# Designing a nanobody against a Bacillales minor capsid protein

The target is a minor capsid protein from Bacillales, possibly a single domain of it.

Target sequence: MVRPIPKQLLIHSVQYREYEQNERWGERWLDIVPVINVLVKPSTSLTVTATGEQVNSQSILFLDAKYSKPFVEMKEKSEVIFNGRTMKVNKVSPFYTFDGDLPHHYEVELI

Starting nanobody: EVQLQESGGGLVQAGGSLRLSCAASGRTLISGANGWFRQAPGKEREFVAEIFGRLEFAYYADSVKGRFTISRDNAKNTVYLQMNSLKPEDTAVYYCAANVQNTRPERYWGQGTQVTVSS

The two are predicted to dock like this:
């Protein structure tokens, strides 16, 4: 039996603007969607952007399948706004338990 | 292209302890779930324990809860299973497993290590 991320850790809310690329329209960011019951942890880990630039990640965002609403698979280049700071989604890592074929949670690198 | 190699199995008396190791090569273990399964002769492979995510959530089968502890050393790219208070019913081949995914799960298995618990 697999437990969700403990709800007492999921104390944050963020605003999310999904990145969309279309051959006809180019790039855009969609309207803000609030995402509740998440965890934003500070991070200093090195990471690599989509263009190959090496940068420090600012935070790791955790979304839990049971508690986070909505439970969204965030997209690279999307915007996440937290406490007045706008960060970009650099990498989205889904995590599965051995029993499940749906994600247990996401870990999202923000830069 | 993850390769997993188990070690630390052997023969032990009931009540004893063993520590299994699973060294991974090819990819870092923190990119997915890591775990242990076991298979006794004539039985299906069963879940024992798993650890996953940056917060290192750990889950156990009810039959081993309180006796076994899974842990991970990211610097050595190695997963451990500490098995205490061993019972004859813990006798099995123990397999290390990894789900290595950032997009889709794909499970890799080690070759197994025999654990035999004598009464």
């Amino acid at each position: 039996m697999v437990r969700p991320i403990p709800k007492q850790l999921l104390i944050h809310s963020v605003q999310y603007r999904e990145y969309e690329q279309n051959e006809r329209w180019g790039e855009r960011w969609l309207d803000i969607v609030p995402v509740i019951n998440v965890l934003v942890k500070p991070s200093t880990s090195l990471t690599v952007t989509a263009t190959g630039e090496q940068v420090n990640s600012q935070s790791i965002l955790f979304l839990d399948a049971k508690y986070s609403k909505p439970f969204v698979e965030m997209k690279e280049k999307s915007e996440v706004i937290f406490n007045g700071r706008t960060m970009k989604v650099n990498k989205v890592s889904p995590f599965y338990t051995f029993d499940g074929d749906l994600p247990h949670h996401y870990e999202v690198e923000l830069i | 292209e993850v390769q997993l190699q188990e070690s630390g199995g052997g023969l032990v008396q009931a009540g004893g302890s063993l520590r299994l190791s699973c060294a991974a090569s090819g990819r870092t273990l923190i990119s997915g779930a890591n775990g242990w399964f076991r298979q006794a002769p004539g039985k299906e492979r069963e879940f024992v324990a798993e650890i996953f995510g940056r917060l290192e959530f750990a889950y156990y089968a009810d039959s081993v809860k309180g006796r076994f502890t899974i842990s991970r050393d990211n610097a050595k790219n190695t997963v451990y299973l500490q098995m205490n208070s061993l019972k004859p019913e813990d006798t099995a081949v123990y397999y290390c497993a990894a789900n290595v995914q950032n997009t889709r799960p794909e499970r890799y298995w080690g070759q197994g290590t025999q654990v035999t618990v004598s009464s």

The site spans the target's N-terminal stretch (V2 to L9), strand residues including K41, F62, H105, E107 and E109, and the segment from P94 to F98. Initially, the binder's CDR2 meets the N-terminal stretch and strands, while all three CDRs and framework F37 gather around target F98.

Numbering is sequential along each chain, not an antibody scheme. Every change is to the binder and is judged against the baseline, the best design so far. All structures and outcomes are computed, and none is confirmed by experiment.

## A97→I/R107→Y

Problem: Is A97→I/R107→Y tolerated without loss of affinity?

Solution: Yes, predicted affinity is about the same. Both CDR3 positions still lie against target F98. The tyrosine keeps arginine's hydrogen bond to the F98 backbone and adds one to the backbone of target T97, without evident benefit. The starting design remains the baseline.

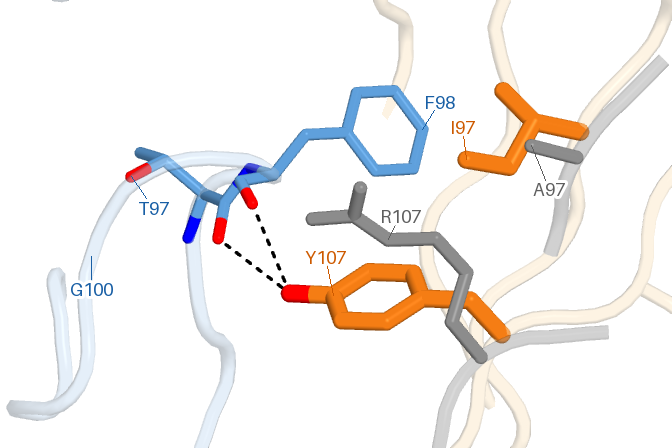
R107→Y and A97→I near target T97, F98 and G100, with old side chains gray, new ones orange and target residues blue. In every panel, a dashed line is a polar contact in that particular model; the discussion ignores those that don't recur across predictions.

## G32→R/L55→F

Problem: Before G32→R/L55→F goes on the order sheet, does it hurt binding?

Solution: Yes, predicted binding suffers. In the baseline, G32 in CDR1 grazes target F95, and L55 in CDR2 rests on target F62. The new design has no reliable placement, so added bulk is only a suspected cause. Neither change is kept.

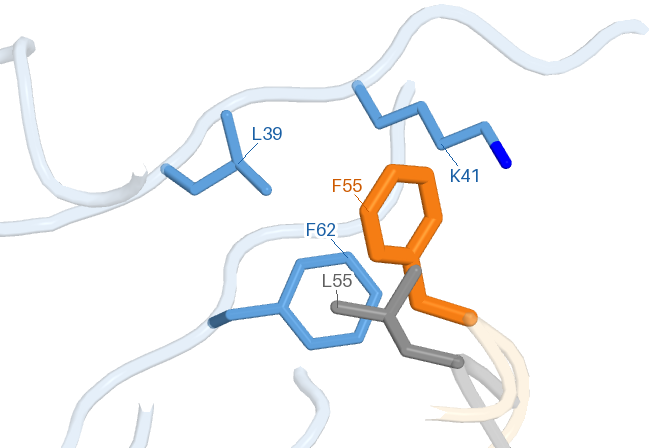
L55→F beside target L39, K41 and F62.

## G53→V/N99→K

Problem: Will the target be bound less tightly after G53→V/N99→K?

Solution: No, more tightly, by prediction. In CDR3, N99 touches only target F98. The longer, positive lysine lies along target Y96, T97 and F98, hydrogen-bonds to the T97 and G100 backbones, and forms a salt bridge with target D101. V53 in CDR2 makes no lasting contact, but binder E56 now pairs with target K41, while binder R54 loses its salt bridge to target E109. Lysine's reach plausibly helps, though the changes are not tested separately. Both enter the baseline.

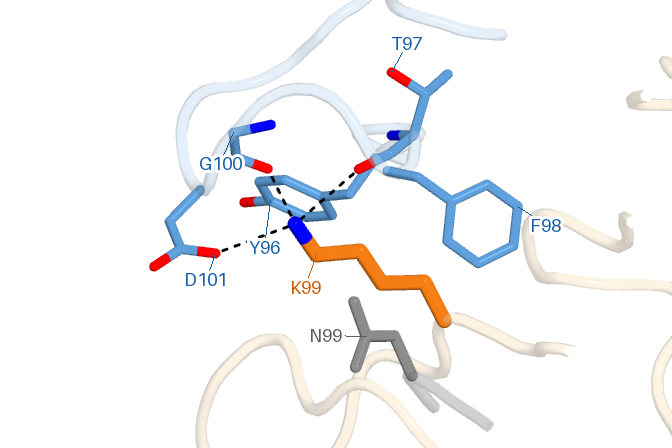
N99→K with target Y96, T97, F98, G100 and D101.

## L55→Q

Problem: Does L55→Q help or hurt?

Solution: It hurts predicted binding. Leucine now sits against target I5 and F62, whereas glutamine keeps only F62, and neighboring binder E56 loses its salt bridge to target K41. A polar amide probably suits this greasy patch poorly. Leucine stays.

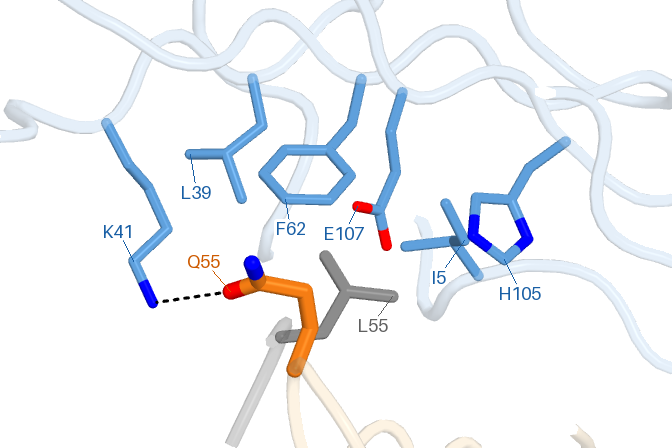
L55→Q near target I5, K41 and F62.

## A33→M

Problem: Does A33→M leave binding unchanged?

Solution: No, predicted binding goes down. This CDR1 alanine touches target F95 and F98, while methionine reaches Y96, T97 and F98. Binder F52 loses target F95, and binder E56 loses target K41, suggesting that the long side chain displaces its neighbors. Alanine stays.

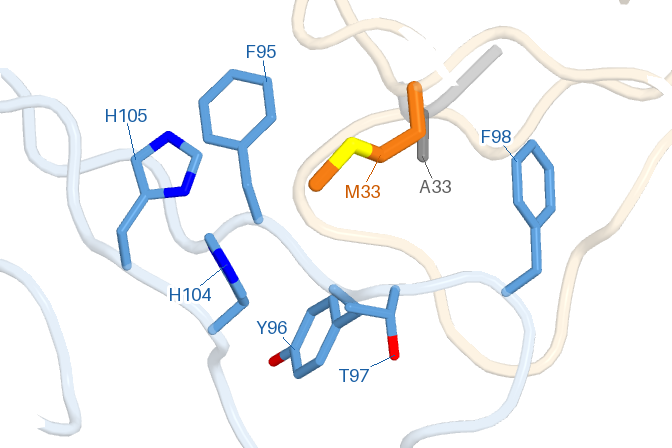
A33→M near target F95, Y96, T97 and F98.

## F57→L/Y59→K

Problem: Is F57→L/Y59→K tolerated without loss of affinity?

Solution: No, predicted affinity falls. In the baseline's CDR2, F57 covers target P6 and L9, while Y59 lies along target R3, P4 and P6 and hydrogen-bonds to the P4 backbone. Without these rings, the complex cannot be modelled with confidence. Aromatic faces pack well against proline, which may explain the loss. Both changes are dropped.

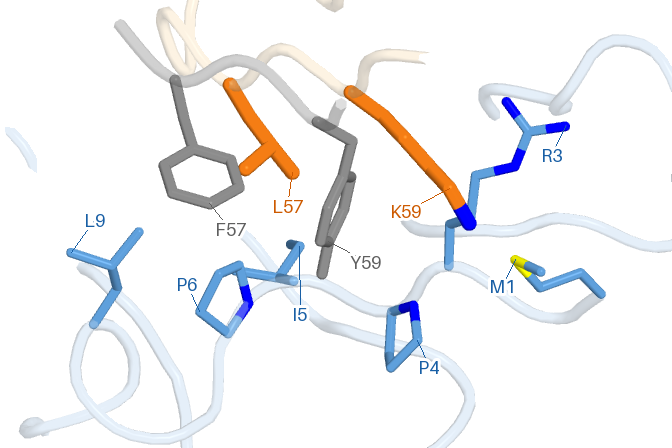
Y59→K and F57→L along target R3, P4, P6 and L9.

## S31→T

Problem: Before S31→T is ordered, does it hurt binding?

Solution: No, it is predicted to be essentially neutral. Either residue at this CDR1 position only brushes target F95, so the extra methyl group seems to have little to do. Binder R54 regains its salt bridge to target E109 without a clear payoff. The baseline stands.

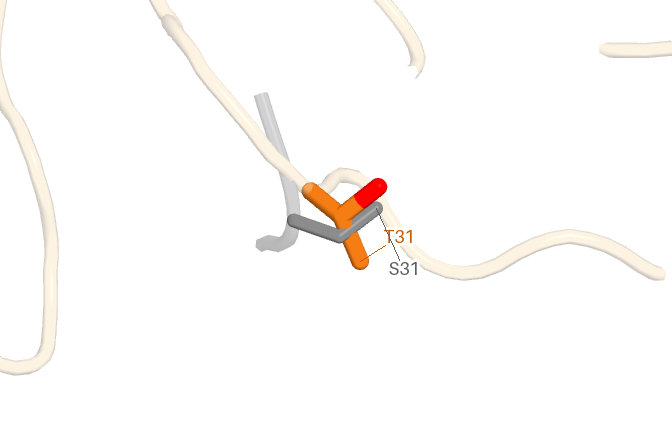
S31→T, with no target residue close enough to be drawn.

## N34→D/L55→W

Problem: Will the target be bound less tightly after N34→D/L55→W?

Solution: Yes, far less tightly, by prediction. N34 in CDR1 hardly meets target F98, while L55 fits against target I5 and F62. The new design yields no trustworthy arrangement. Tryptophan may be too large, or the new negative charge may disturb the binder. Neither is kept.

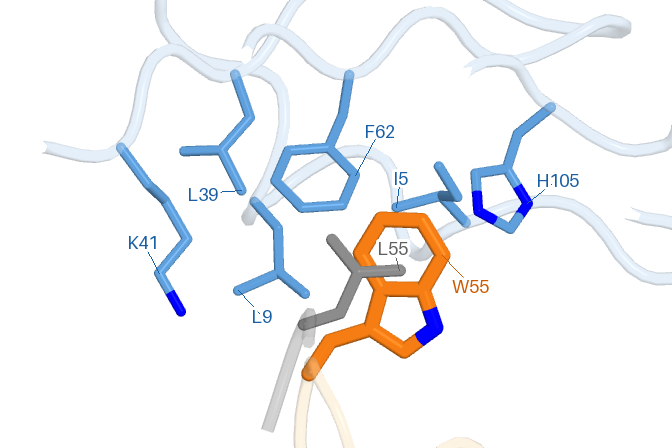
L55→W near target I5, K41 and F62.

## G32→Y/F57→W

Problem: Does G32→Y/F57→W help or hurt?

Solution: Neither, in the prediction. Tryptophan covers target P6 and L9 just as phenylalanine does, suggesting that either ring serves. Tyrosine finds no stable contact, but its tolerance argues against bulk at position 32 explaining the earlier G32→R/L55→F loss. The baseline is retained.

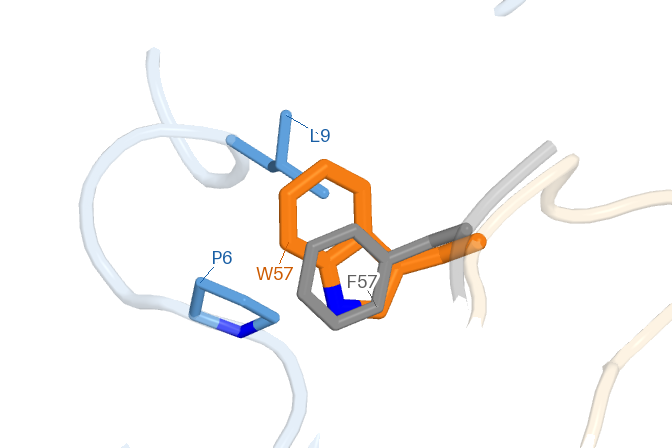
F57→W against target P6 and L9.

## A33→T/K99→Q

Problem: Does A33→T/K99→Q leave binding unchanged?

Solution: Yes, predicted binding is about level. Threonine keeps target F98 but loses F95. Glutamine gives up the salt bridge with target D101, touches target Y96 and F98, and hydrogen-bonds to the Y96 backbone. Binder R107 takes over lysine's bonds to the target T97 and G100 backbones, which may compensate. The salt bridge appears dispensable, and the baseline holds.

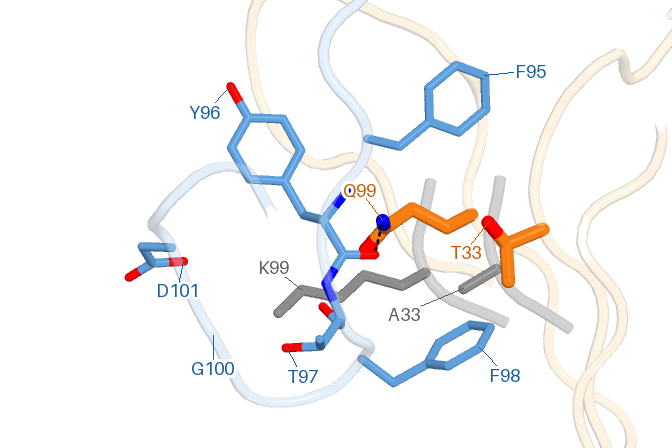
K99→Q and A33→T near target F95, Y96, F98 and D101.

## G35→R/F57→A

Problem: Is G35→R/F57→A tolerated without loss of affinity?

Solution: No, predicted affinity drops sharply. G35 in CDR1 lies just within reach of target F98, where arginine could cause crowding, and alanine removes the ring covering target P6 and L9. With no dependable model of the complex, either could be responsible. Both are discarded.

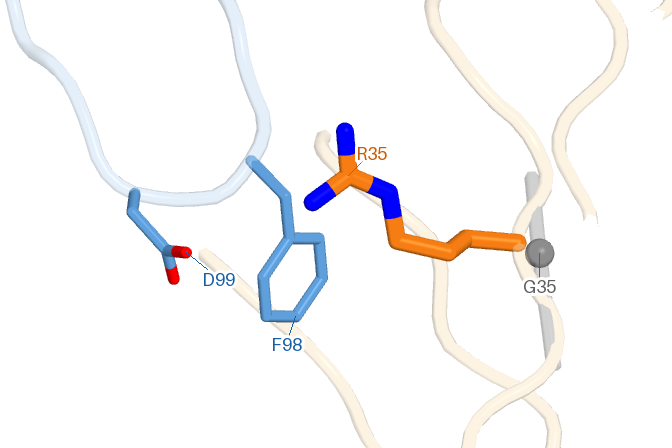
G35→R beside target F98 and D99.

## R107→S

Problem: Before R107→S joins the order, does it hurt binding?

Solution: No, it is predicted to help. Arginine lies against target F98 and hydrogen-bonds to its backbone, whereas serine scarcely reaches it. Binder Q101 gains contact with target F95, and binder K99 loses its bond to the target G100 backbone. The contacts do not clearly explain the gain, though a small residue may let CDR3 settle better. Serine enters the baseline.

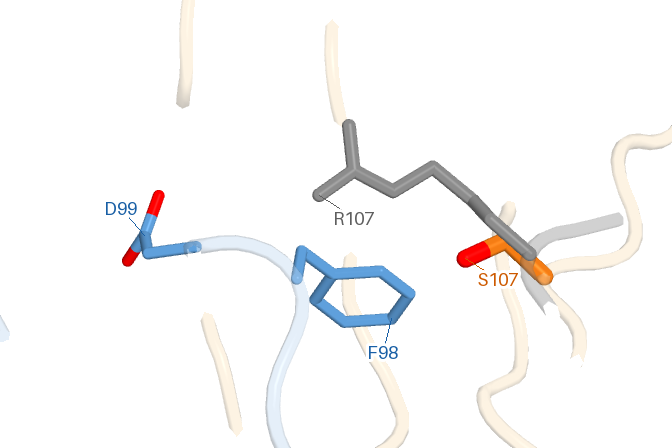
R107→S beside target F98 and D99.

## L55→I

Problem: Will the target be bound less tightly after L55→I?

Solution: Yes, less tightly, as computed. Both isomers touch target I5 and F62, so the direct contacts do not explain the loss. Binder Y59 stops packing against target P4 and bonds to the target R3 backbone, hinting that isoleucine's branching near the backbone shifts CDR2. Leucine stays.

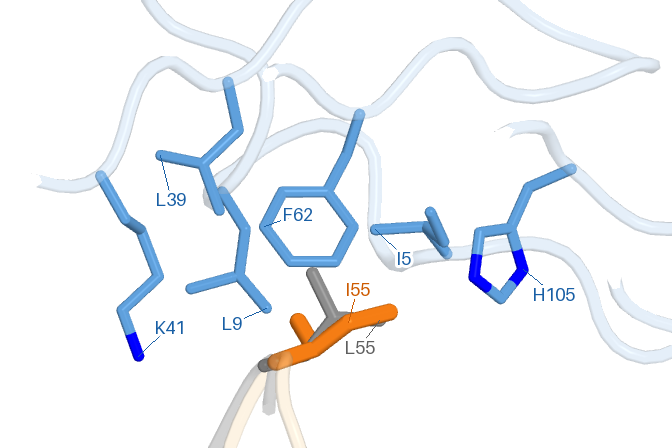
L55→I near target I5, K41 and F62.

## E50→M/N102→G

Problem: Does E50→M/N102→G help or hurt?

Solution: It helps predicted binding. E50 in CDR2 pairs with target R3 and touches T97 and F98. Methionine trades that charge for nonpolar contact with target V2 and F98. In CDR3, N102 has no consistent partner, while glycine makes a backbone-to-backbone hydrogen bond with target P94. Binder L55 also gains a backbone bond to target K41, although binder A33 loses its contacts and binder K65 nears the like-charged target R3. Better nonpolar packing and a more flexible loop may both contribute. Both changes enter the baseline.

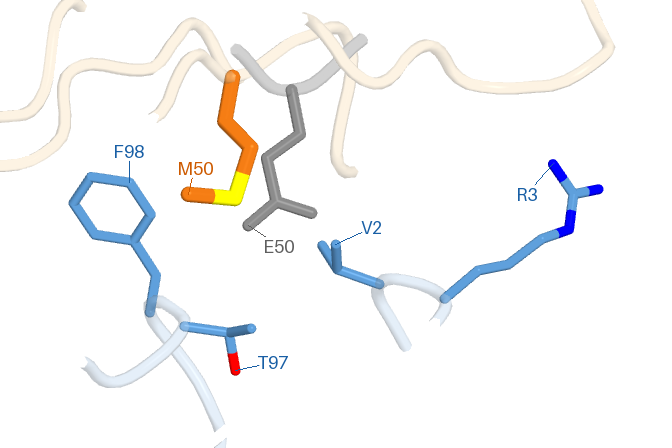
E50→M among target V2, R3, T97 and F98.

## F57→Q/G102→R

Problem: Does F57→Q/G102→R leave binding unchanged?

Solution: No, predicted binding declines. Glutamine still reaches target P6 and L9 but offers no aromatic face. Arginine loses glycine's bond to target P94 and finds no replacement. Hydrogen bonds from binder L55, Y59 and Q101 also disappear, suggesting that both loops loosen. Neither change is kept.

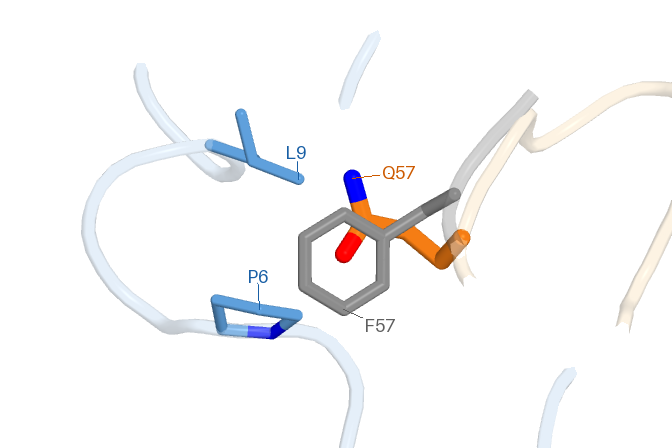
F57→Q against target P6 and L9.

## A97→L/T103→N

Problem: Is A97→L/T103→N tolerated without loss of affinity?

Solution: No, predicted affinity is lower. Leucine touches target F98 as alanine does, and asparagine, in CDR3, only skims target E73 and P94, much as threonine skims P94. These contacts leave the loss unexplained, and the earlier tolerance of A97→I/R107→Y cautions against blaming size alone. The baseline stands.

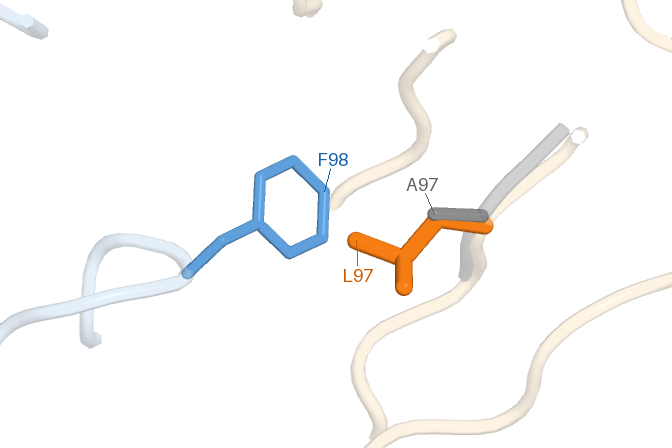
A97→L beside target F98.

## R54→I/K99→I

Problem: Before ordering R54→I/K99→I, does it hurt binding?

Solution: Yes, predicted binding suffers greatly. In CDR2, I54 keeps the backbone bond to target K41 and touches target F62, but forfeits arginine's salt bridges to target E107 and E109. I99 touches target T97 and F98 without lysine's bond to the T97 backbone, and binder G102 loses its bond to target P94. Nonpolar contact apparently cannot replace these polar interactions, though each change's share is unknown. Both are dropped.

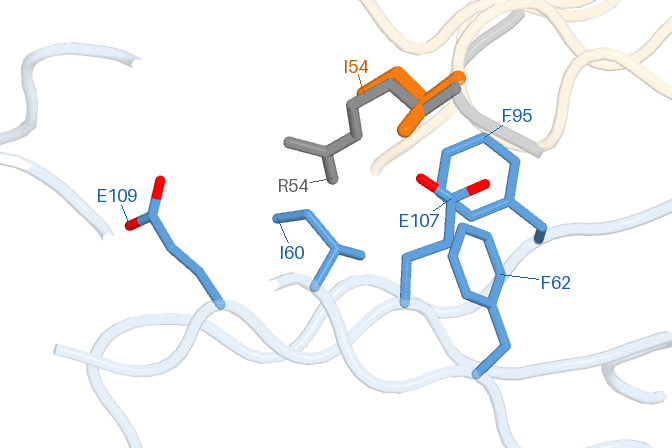
R54→I near target F62, E107 and E109.

## L55→I/G102→I

Problem: Will the target be bound less tightly after L55→I/G102→I?

Solution: Yes, it is expected to be bound much less tightly. I55 keeps target I5 and F62 but loses the backbone bond to target K41. I102 loses the bond to target P94, and adjacent binder Q101 lets go of target F95 and Y96. L55→I alone costs less on an earlier baseline, so replacing the glycine probably adds to the damage. Neither is kept.

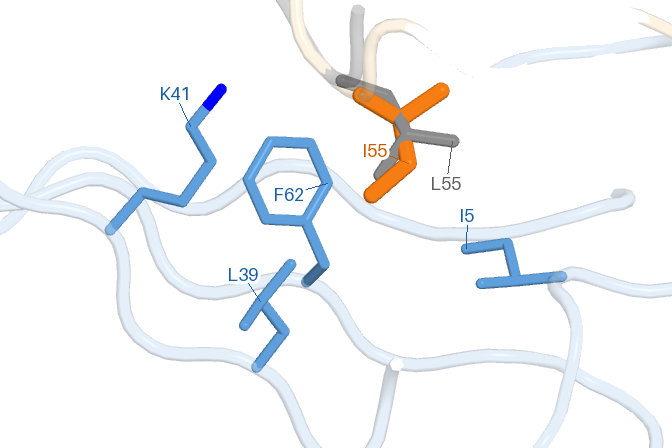
L55→I beside target I5, L39, K41 and F62.

## S31→I/T103→P

Problem: Does S31→I/T103→P help or hurt?

Solution: Neither, as modelled. Isoleucine, like serine, only grazes target F95. Proline rests more fully against target P94 than threonine does, with no clear gain. Both positions seem peripheral, and the baseline is unchanged.

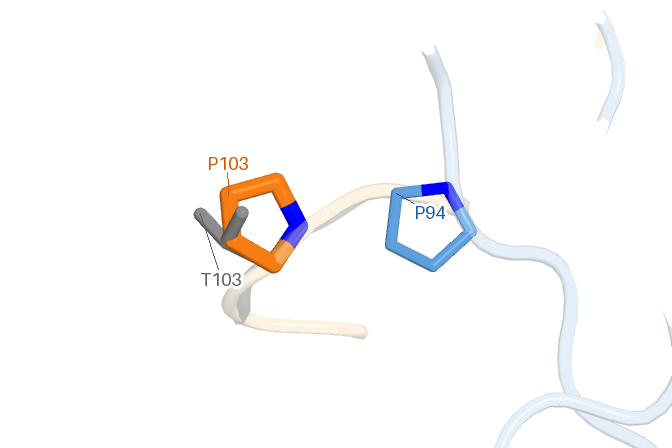
T103→P against target P94.

## The resulting design

The best design carries E50→M/G53→V/N99→K/N102→G/R107→S. It is predicted to bind far better than the starting nanobody, with a confidently modelled interface.

Final sequence: EVQLQESGGGLVQAGGSLRLSCAASGRTLISGANGWFRQAPGKEREFVAMIFVRLEFAYYADSVKGRFTISRDNAKNTVYLQMNSLKPEDTAVYYCAAKVQGTRPESYWGQGTQVTVSS

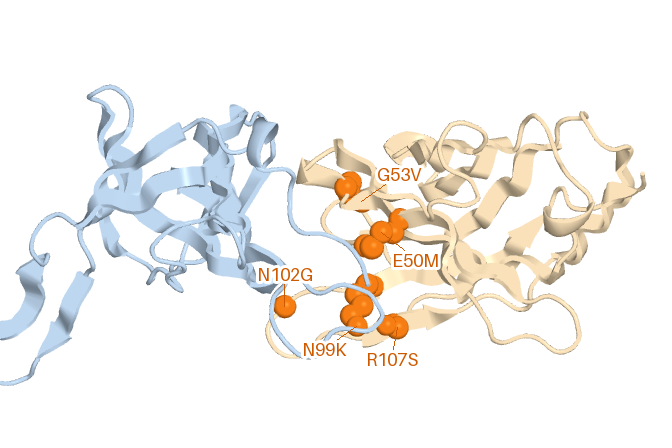
The whole final complex, with the target pale blue, the binder pale orange and side chains that differ from the start as orange spheres.

## What this target wants from a binder

The predictions favor a nonpolar surround for target F98, supplied by binder F37, M50 and A97, with K99 alongside. Position 99 seems to suit a long side chain that can hydrogen-bond to the target backbone, such as lysine or glutamine. Nearby, serine is preferred to arginine at binder position 107, and alanine to methionine at 33.

Along target P94 to Y96, the favored CDR3 has glycine at 102, bonding backbone to backbone, supported by Q101 and P105. Binder F52 adds a ring against target F95, Y96, H104 and H105.

Elsewhere in CDR2, the predictions favor charge complementarity, with binder R54 facing target E107 and E109, and binder E56 facing target K41. They favor leucine at 55 against target I5 and F62, and aromatic rings at 57 and 59 along the target's N-terminal stretch.

They argue against replacing binder L55, even with isoleucine. With less certainty, because these changes come in pairs, they also disfavor removing those rings, putting large side chains at 35 or 102, and making 54 and 99 nonpolar.